Sequence changes in a minibinder for a Pontibacillus acetyltransferase

The target is a GCN5 family acetyltransferase from Pontibacillus, or possibly one domain of it. The site in question consists mostly of beta strands and neighboring loops, with a mixture of nonpolar and charged side chains.

The target sequence: MIERLQNNLPDVAKEIIELQKRSYPIEARLLGVKKLPPMADTAEQIENTNEMFFGYREENRLLGVIGCEELREVNVLARLAVHPDYLQQGIASRLLEHLLEEVPLPLEVMTGRSNTPAIELYEKYGFHYEGDSVMTEEGIELVRLVKT

The starting minibinder, 93 residues long: MSKSVERLANFVKELAKELGFDYEAMGVKIYFEPAKSPDEPSYLVVKFEHNGLKGVIKYPKSAEEVKNLTDKEIYKIALNIFLFTKLKDPFSQ

Modelled complex:
Amino acid sequence: MIERLQNNLPDVAKEIIELQKRSYPIEARLLGVKKLPPMADTAEQIENTNEMFFGYREENRLLGVIGCEELREVNVLARLAVHPDYLQQGIASRLLEHLLEEVPLPLEVMTGRSNTPAIELYEKYGFHYEGDSVMTEEGIELVRLVKT
Amino acid sequence: MSKSVERLANFVKELAKELGFDYEAMGVKIYFEPAKSPDEPSYLVVKFEHNGLKGVIKYPKSAEEVKNLTDKEIYKIALNIFLFTKLKDPFSQ
């Protein structure tokens, strides 16, 4: 059900990329928003990263992914994506719970202030704001949450 | 460029190397943006490019704060650059 992904294998890297592309909101695509950070990930980048990936699978289908990378003795939650047709089924919670069992604290994440579902999830699992909010040029507020 | 901003730039370069980024290709620029009016903040501005996408992050900080960035602040500012490049779902939900 939840497993460590061997992202160095090309087929696994492709699965991760395809899941990420599906998690893109349909409204964003319909509105013609073309430049979203970091939609330019490639399978080669996934194959070669030091990021640790865990996946949620049903019937061999990858429905969720969480990624974590160690940076200067802290762990950074680098991605959390769930297939859009499977939202609200506890997949993100299960992935985060699994990550918290597998990696040492502290664990940090950055997300948009408007990403209320993600922020509520992180707060549920003991993350808290660390008072360093920042603004993009477009006026998007980014917040940092930390579990210690 | 203040010593604090120079320290920040050097740390970003170090992290880029550790994370496998091409620091020179990122075109990192770090500068102070004064307040536009008495009622608005001034900013430390960090600009960079990754995979053809431009990142701009602004930190509300006075000129004095920019001159005296702590090691903790430098760490977090530099880390934010790379977290920003990894943000995968800025518009979901």
């Amino acid at each position: 059900m939840i497993e460590r992904l061997q992202n160095n294998l090309p087929d696994v890297a492709k699965e991760i990329i395809e899941l990420q592309k599906r998690s893109y909101p349909i409204e964003a695509r319909l509105l013609g928003v073309k430049k979203l950070p970091p939609m330019a990930d490639t399978a080669e980048q996934i194959e070669n990263t030091n990021e640790m990936f865990f996946g949620y699978r049903e019937e061999n289908r990858l429905l969720g992914v969480i990624g974590c990378e160690e940076l200067r003795e802290v762990n950074v939650l680098a991605r959390l994506a769930v297939h859009p047709d499977y939202l609200q089924q506890g997949i993100a919670s299960r992935l985060l719970e699994h990550l918290l069992e597998e990696v040492p604290l502290p664990l940090e994440v950055m997300t948009g202030r408007s990403n209320t579902p993600a922020i509520e999830l992180y707060e549920k699992y003991g993350f808290h704001y660390e008072g360093d909010s920042v603004m993009t040029e477009e006026g998007i507020e980014l917040v940092r949450l930390v579990k210690t | 460029m203040s010593k604090s901003v120079e320290r920040l730039a050097n740390f970003v370069k170090e992290l880029a190397k550790e994370l496998g980024f091409d620091y020179e290709a990122m075109g990192v620029k770090i500068y102070f943006e004064p307040a536009k009016s008495p009622d608005e903040p001034s900013y430390l501005v960090v600009k960079f490019e990754h995979n053809g996408l431009k990142g701009v992050i602004k930190y509300p900080k006075s000129a004095e704060e920019v001159k005296n960035l702590t090691d903790k602040e430098i760490y977090k500012i530099a880390l934010n650059i790379f977290l920003f490049t990894k943000l995968k779902d800025p518009f979901s939900q």

All structures and binding outcomes here are computed estimates, and none has been measured. The starting binder meets the site mainly through its third helix and the loop after it, with help from its first helix and third strand. Each variant is made from the current lead, the best design so far, and compared with it.

Does V56T+F82H enhance affinity, reduce it, or leave it alone? It greatly enhances predicted affinity. In the binder's third strand, V56 rests against target E137, whereas T56 forms a backbone-to-backbone hydrogen bond with target M135. Threonine suits exposed strands and may help the two backbones pair. In the third helix, F82 has no steady partner, but H82 offers a polar ring that hydrogen bonds to target E69. Either mutation could drive the gain, and both pass into the new lead.

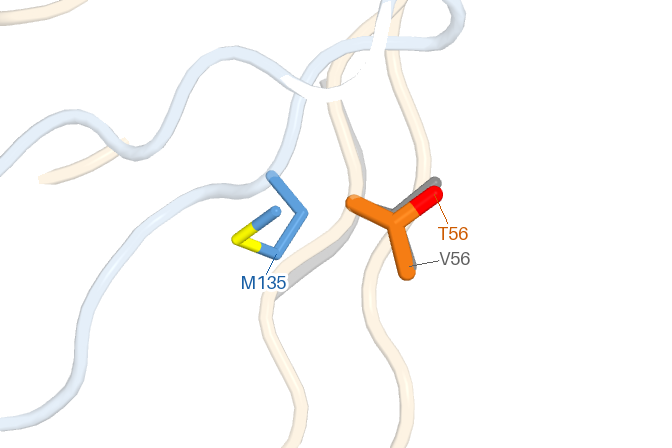
V56T beside target M135, with the old side chain in gray, the new one in orange and the target in blue. Each close-up shows one of several predicted models, with close polar atoms joined by dashes; the text follows the consensus of the predictions, so the two can differ.

Is L83S+Q93G a stronger binder than the current lead? No, it is predicted to be weaker. Binder L83, in the third helix, lies against target V76, M110 and R144. Serine keeps only M110 of these, and its new hydrogen bond to target E108 probably cannot repay the lost packing. The binder's last residue, 93, only grazes the target in either form.

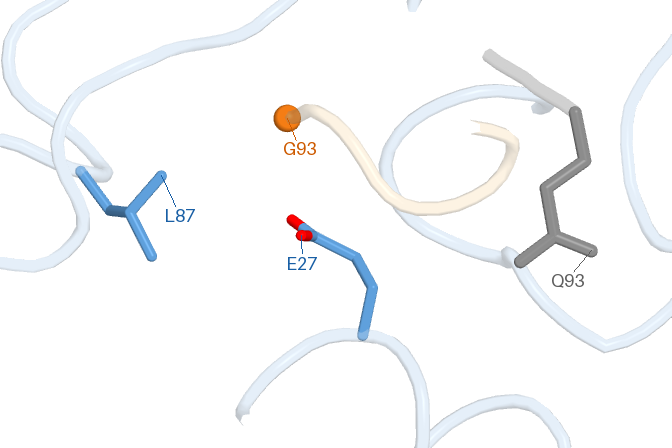
Q93G with target E27 and L87.

Does G55W+L87V send binding up, down, or leave it flat? Far down, by prediction. Tryptophan replaces a tiny third-strand glycine and reaches target L36, P37 and T136, but neighboring binder K54 loses its backbone hydrogen bond to target E137. The bulky ring may wedge the chains apart. The binder's final loop changes too: V87 keeps the leucine's contact with target L142 but trades P37 for M110.

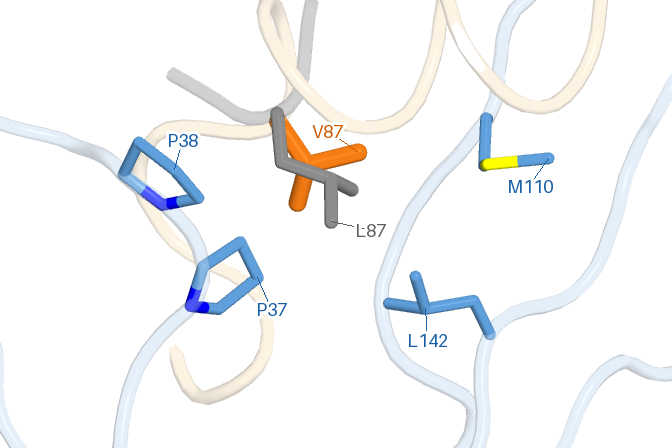
L87V with target P37, P38, M110 and L142.

Does L53Y+K88G affect binding? It seems to: modelled binding weakens. At binder position 53, in the third strand, tyrosine keeps target P37 and exchanges T136 for L36. In the final loop, glycine gives up the lysine's salt bridge to target D41 and its contacts with target P38 and R79. It may also make the loop floppier, though the two mutations cannot be judged separately.

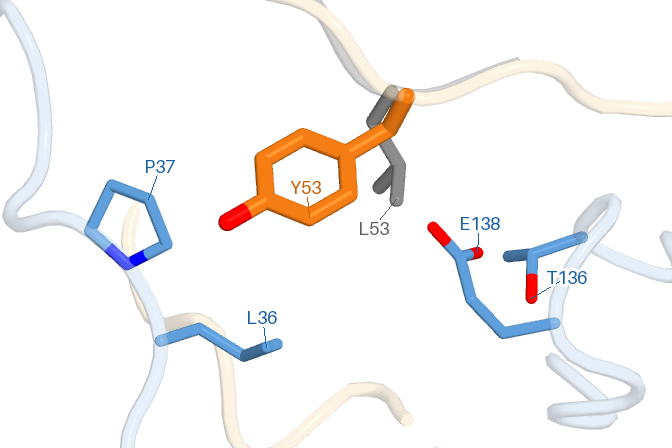
L53Y with target L36, P37, T136 and E138.

Does N80E+F91Q tend to improve binding or spoil it? The prediction suggests neither. In the third helix, binder N80 hydrogen bonds to target R144, and glutamate turns that link into a salt bridge. In the final loop, F91 only brushes target N115, while Q91 settles against target P25. Replacing one polar link with another may gain little, or the two effects may cancel. The lead stays.

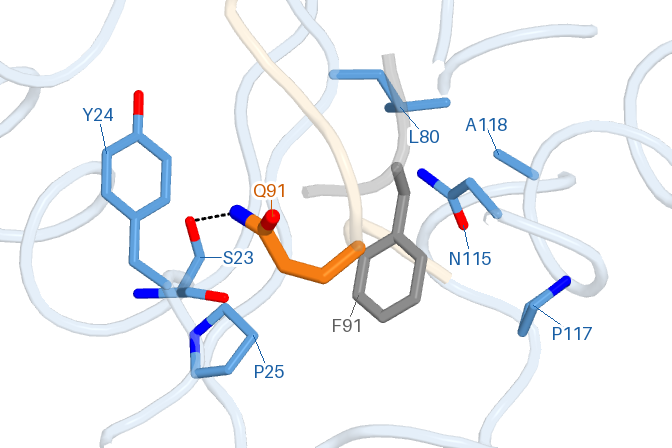
F91Q with target residues including Y24, P25 and N115.

Is H50V+D89V affinity-enhancing, affinity-reducing, or neutral? It is predicted to reduce affinity sharply. In the binder's second strand, V50 makes fuller contact with target P37 than histidine does. In the final loop, D89 sits against target Y24, whereas V89 contacts target E27 and hydrogen bonds to it through its backbone. The whole binder shifts and its I57 loses target D132 and S133, so the new contacts may belong to a poorer overall fit.

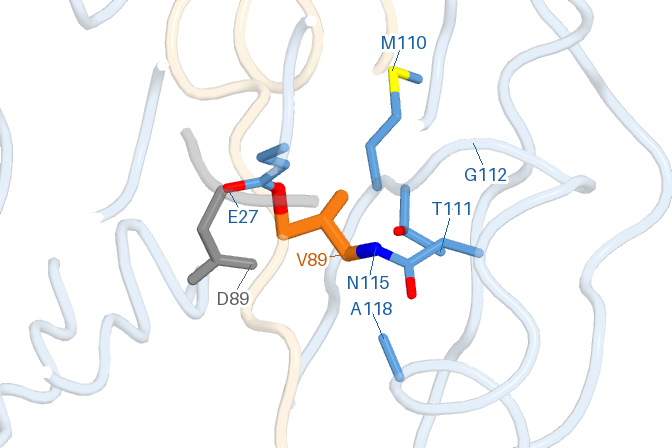
D89V with target residues including E27, M110 and N115.

Does G55F+F91I+S92G bind more strongly than the current lead? No, it is expected to be much weaker. Binder F55 presses on target P37 and T136 where glycine made little contact, and binder T56 loses its backbone bond to target M135. The binder shifts, bringing I91 onto target I26 and L87, while G92 lacks the serine's hydrogen bond to the backbone of target L80. Both aromatic replacements for G55 coincide with a lost backbone bond, suggesting a shortage of room, although neither is tested alone.

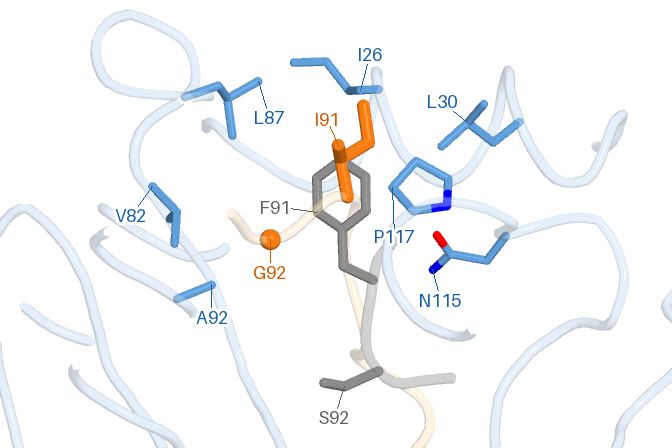
F91I and S92G with target residues including I26, L87 and A92.

Up, down, or flat: where does I57V+L79F take binding? Steeply down, in the model. The shorter V57 in the third strand keeps target V134 but loses D132 and S133. In the third helix, F79 adds target L71 to the leucine's contact with target V74. Meanwhile binder L19 loses that same L71, and binder N80 loses its hydrogen bond to target R144. The larger ring may be displacing a useful neighbor.

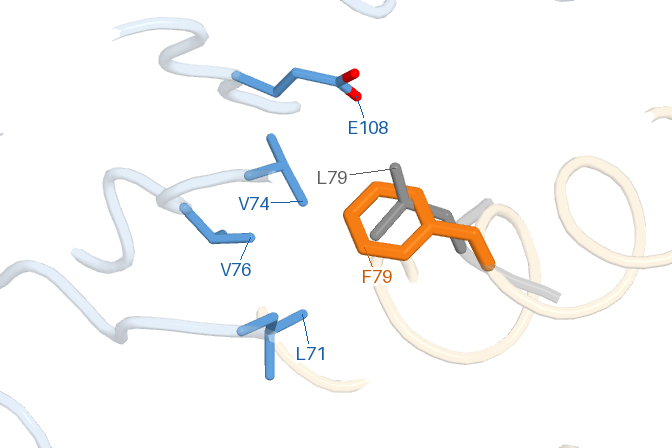
L79F with target L71, V74, V76 and E108.

Does L79K+K86W make a difference to binding? It appears to: predicted binding is far weaker. In the lead's third helix, L79 touches target V74, while K86 lies against target A78 and forms a salt bridge with target E69. The variant cannot be placed reliably on the target, so its contacts are unknown. Putting a charge beside valine and removing a charge pair are both plausible costs.

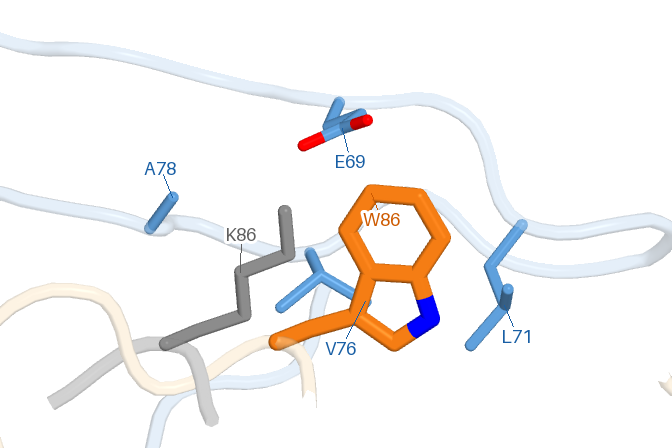
K86W with target E69, L71, V76 and A78.

Is L19Y+K88G likely to improve binding or spoil it? It is predicted to spoil it badly. In the first helix, Y19 keeps the leucine's contact with target L71, adds target E69 and E70, and hydrogen bonds to the E70 backbone. However, G88 again gives up the salt bridge to target D41, and the third strand loses contacts with target D132, S133 and T136. Gains at one edge of the interface may come at the expense of another.

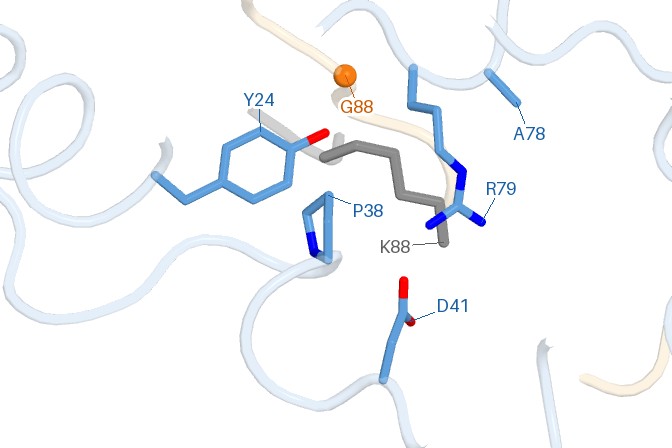
K88G with target Y24, P38, D41, A78 and R79.

Does N80M raise affinity, lower it, or prove neutral? It raises computed affinity. Methionine gives up the asparagine's hydrogen bond to target R144 and instead lies against both R144 and target M110. A flexible nonpolar side chain probably suits this spot on the third helix because it can cover the target's methionine and the hydrocarbon stem of its arginine together. N80M joins the lead.

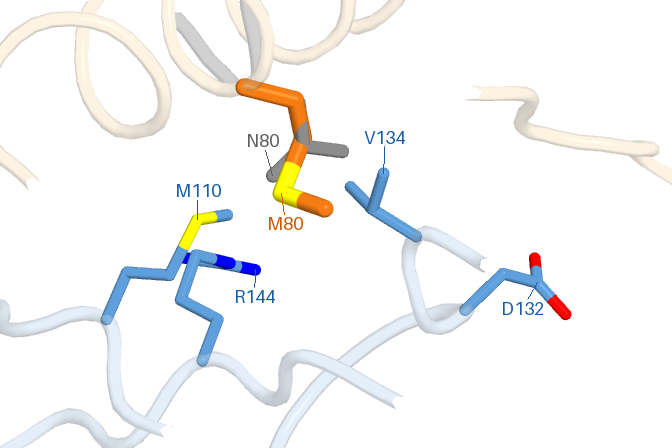
N80M with target M110, D132, V134 and R144.

Is K88P a stronger binder than the current lead? No, the two are predicted to be about equivalent. The loop lysine pairs with target D41 but also sits near the like charge of target R79. Proline removes both attraction and repulsion, and nestles against target L77 through L80 and V109. The salt bridge therefore looks replaceable, and proline may supply packing and stiffness that glycine lacks. The lead keeps K88.

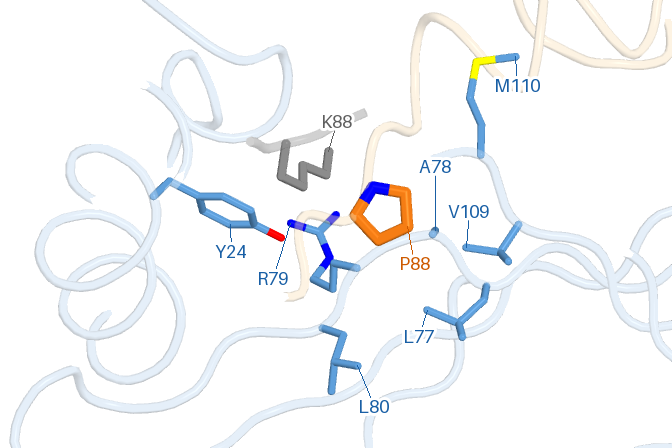
K88P with target residues including L77, A78, R79, L80 and V109.

With L19M, is binding up, down, or flat? Down, according to the prediction. Binder L19 holds the first helix against target L71, while M19 finds no steady partner. Binder H82 also loses its hydrogen bond to target E69, and binder L79 loses target V74. In this setting, the more flexible methionine may seat the helices less securely.

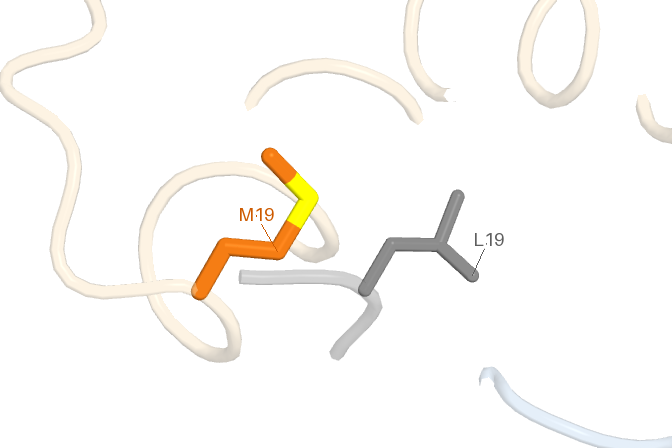
L19M, with no target residue close enough to be drawn.

Does L19M+K58N+K76D change how the binder binds? It seems to: predicted binding improves. In the third helix, K76 pairs with target E130 but lies near the positive target R144. Aspartate reverses the charge and forms a salt bridge with that arginine. Here M19 retains the contact with target L71, while third-strand position 58 only skims target D132 before and after. Since L19M alone fares worse, the charge reversal is a plausible source of the gain, but no variant isolates it. All three mutations enter the lead.

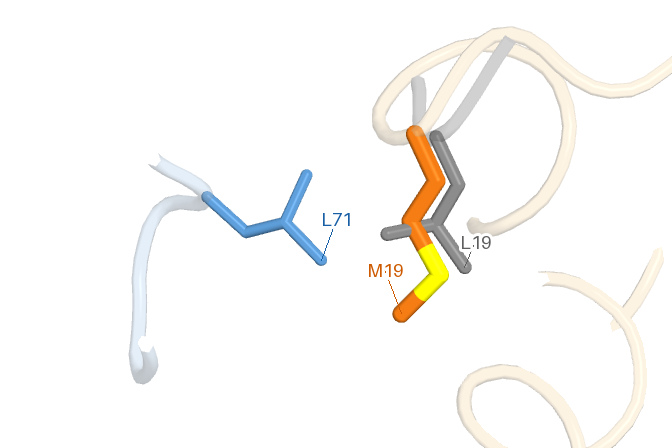
L19M with target L71.

Does F91Y tend to help binding or harm it? It is expected to harm it greatly. In this lead, F91 in the final loop rests on target I140. Tyrosine leaves that contact and only brushes target N115. Its hydroxyl may be unwelcome beside isoleucine, though the contacts do not fully explain so large a drop, given that an earlier lead tolerates glutamine here alongside N80E.

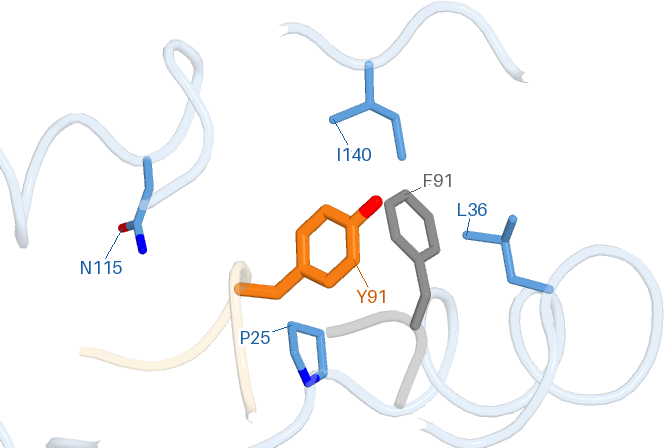
F91Y with target P25, L36, N115 and I140.

Does F48Q+P90V count as affinity-enhancing, affinity-reducing, or neutral? Strongly affinity-reducing, by prediction. Binder F48 reaches from the second strand to target V134, a nonpolar contact that glutamine does not maintain. In the final loop, P90 lightly touches target L36 and P37, while V90 makes only glancing contacts elsewhere, including target E27 and T111. Losing the aromatic ring and the proline's rigidity could both contribute.

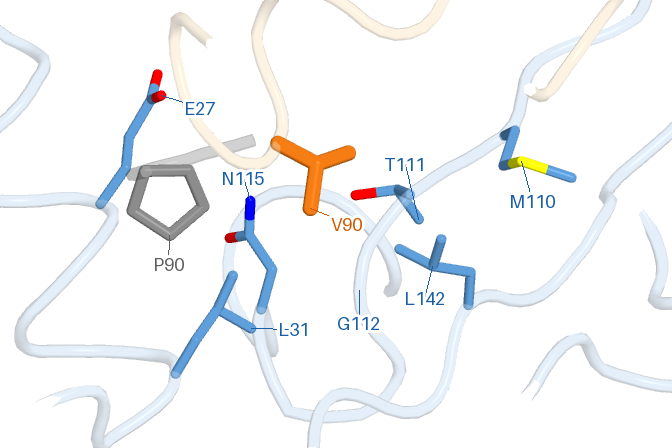
P90V with target residues including E27, L31, T111 and L142.

The best design overall carries L19M+V56T+K58N+K76D+N80M+F82H. It has a confidently modelled interface and is predicted to bind far better than the start.

Its sequence: MSKSVERLANFVKELAKEMGFDYEAMGVKIYFEPAKSPDEPSYLVVKFEHNGLKGTINYPKSAEEVKNLTDKEIYDIALMIHLFTKLKDPFSQ

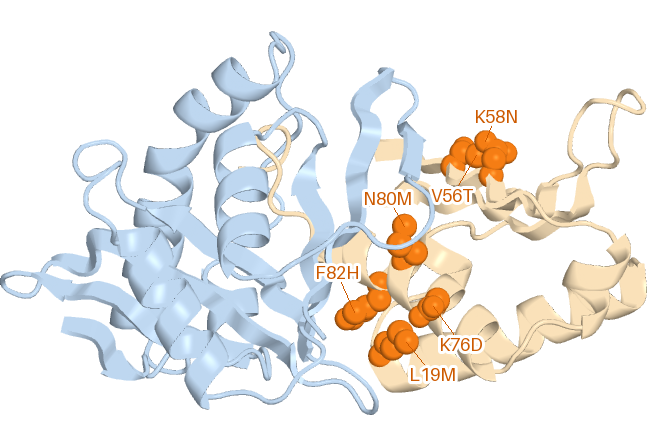
The final complex, with the target in pale blue, the binder in pale orange and the side chains that differ from the start as orange spheres.

For this target, the predictions favor a third helix with a nonpolar face. Binder L79, M80, L83 and F84, followed by L87, cover target V74, V76, M110 and L142, and methionine at 80 is the one gain shown by a single mutation. Around that patch they favor matched polar partners: binder D76 for target R144, and binder H82 and K86 for target E69.

They also favor a third strand that pairs with the target backbone, joining binder K54 and T56 to target E137 and M135, with glycine between them. Nonpolar support comes from binder F48 and I57 on target V134, binder F91 on target I140, and binder position 19 on target L71, where methionine succeeds only in company with other mutations. The clearest single change to avoid is tyrosine at binder position 91. Combined variants also argue against aromatic rings at 55, smaller side chains at 57 or 83, phenylalanine or lysine at 79, tryptophan at 86 and glycine at 88.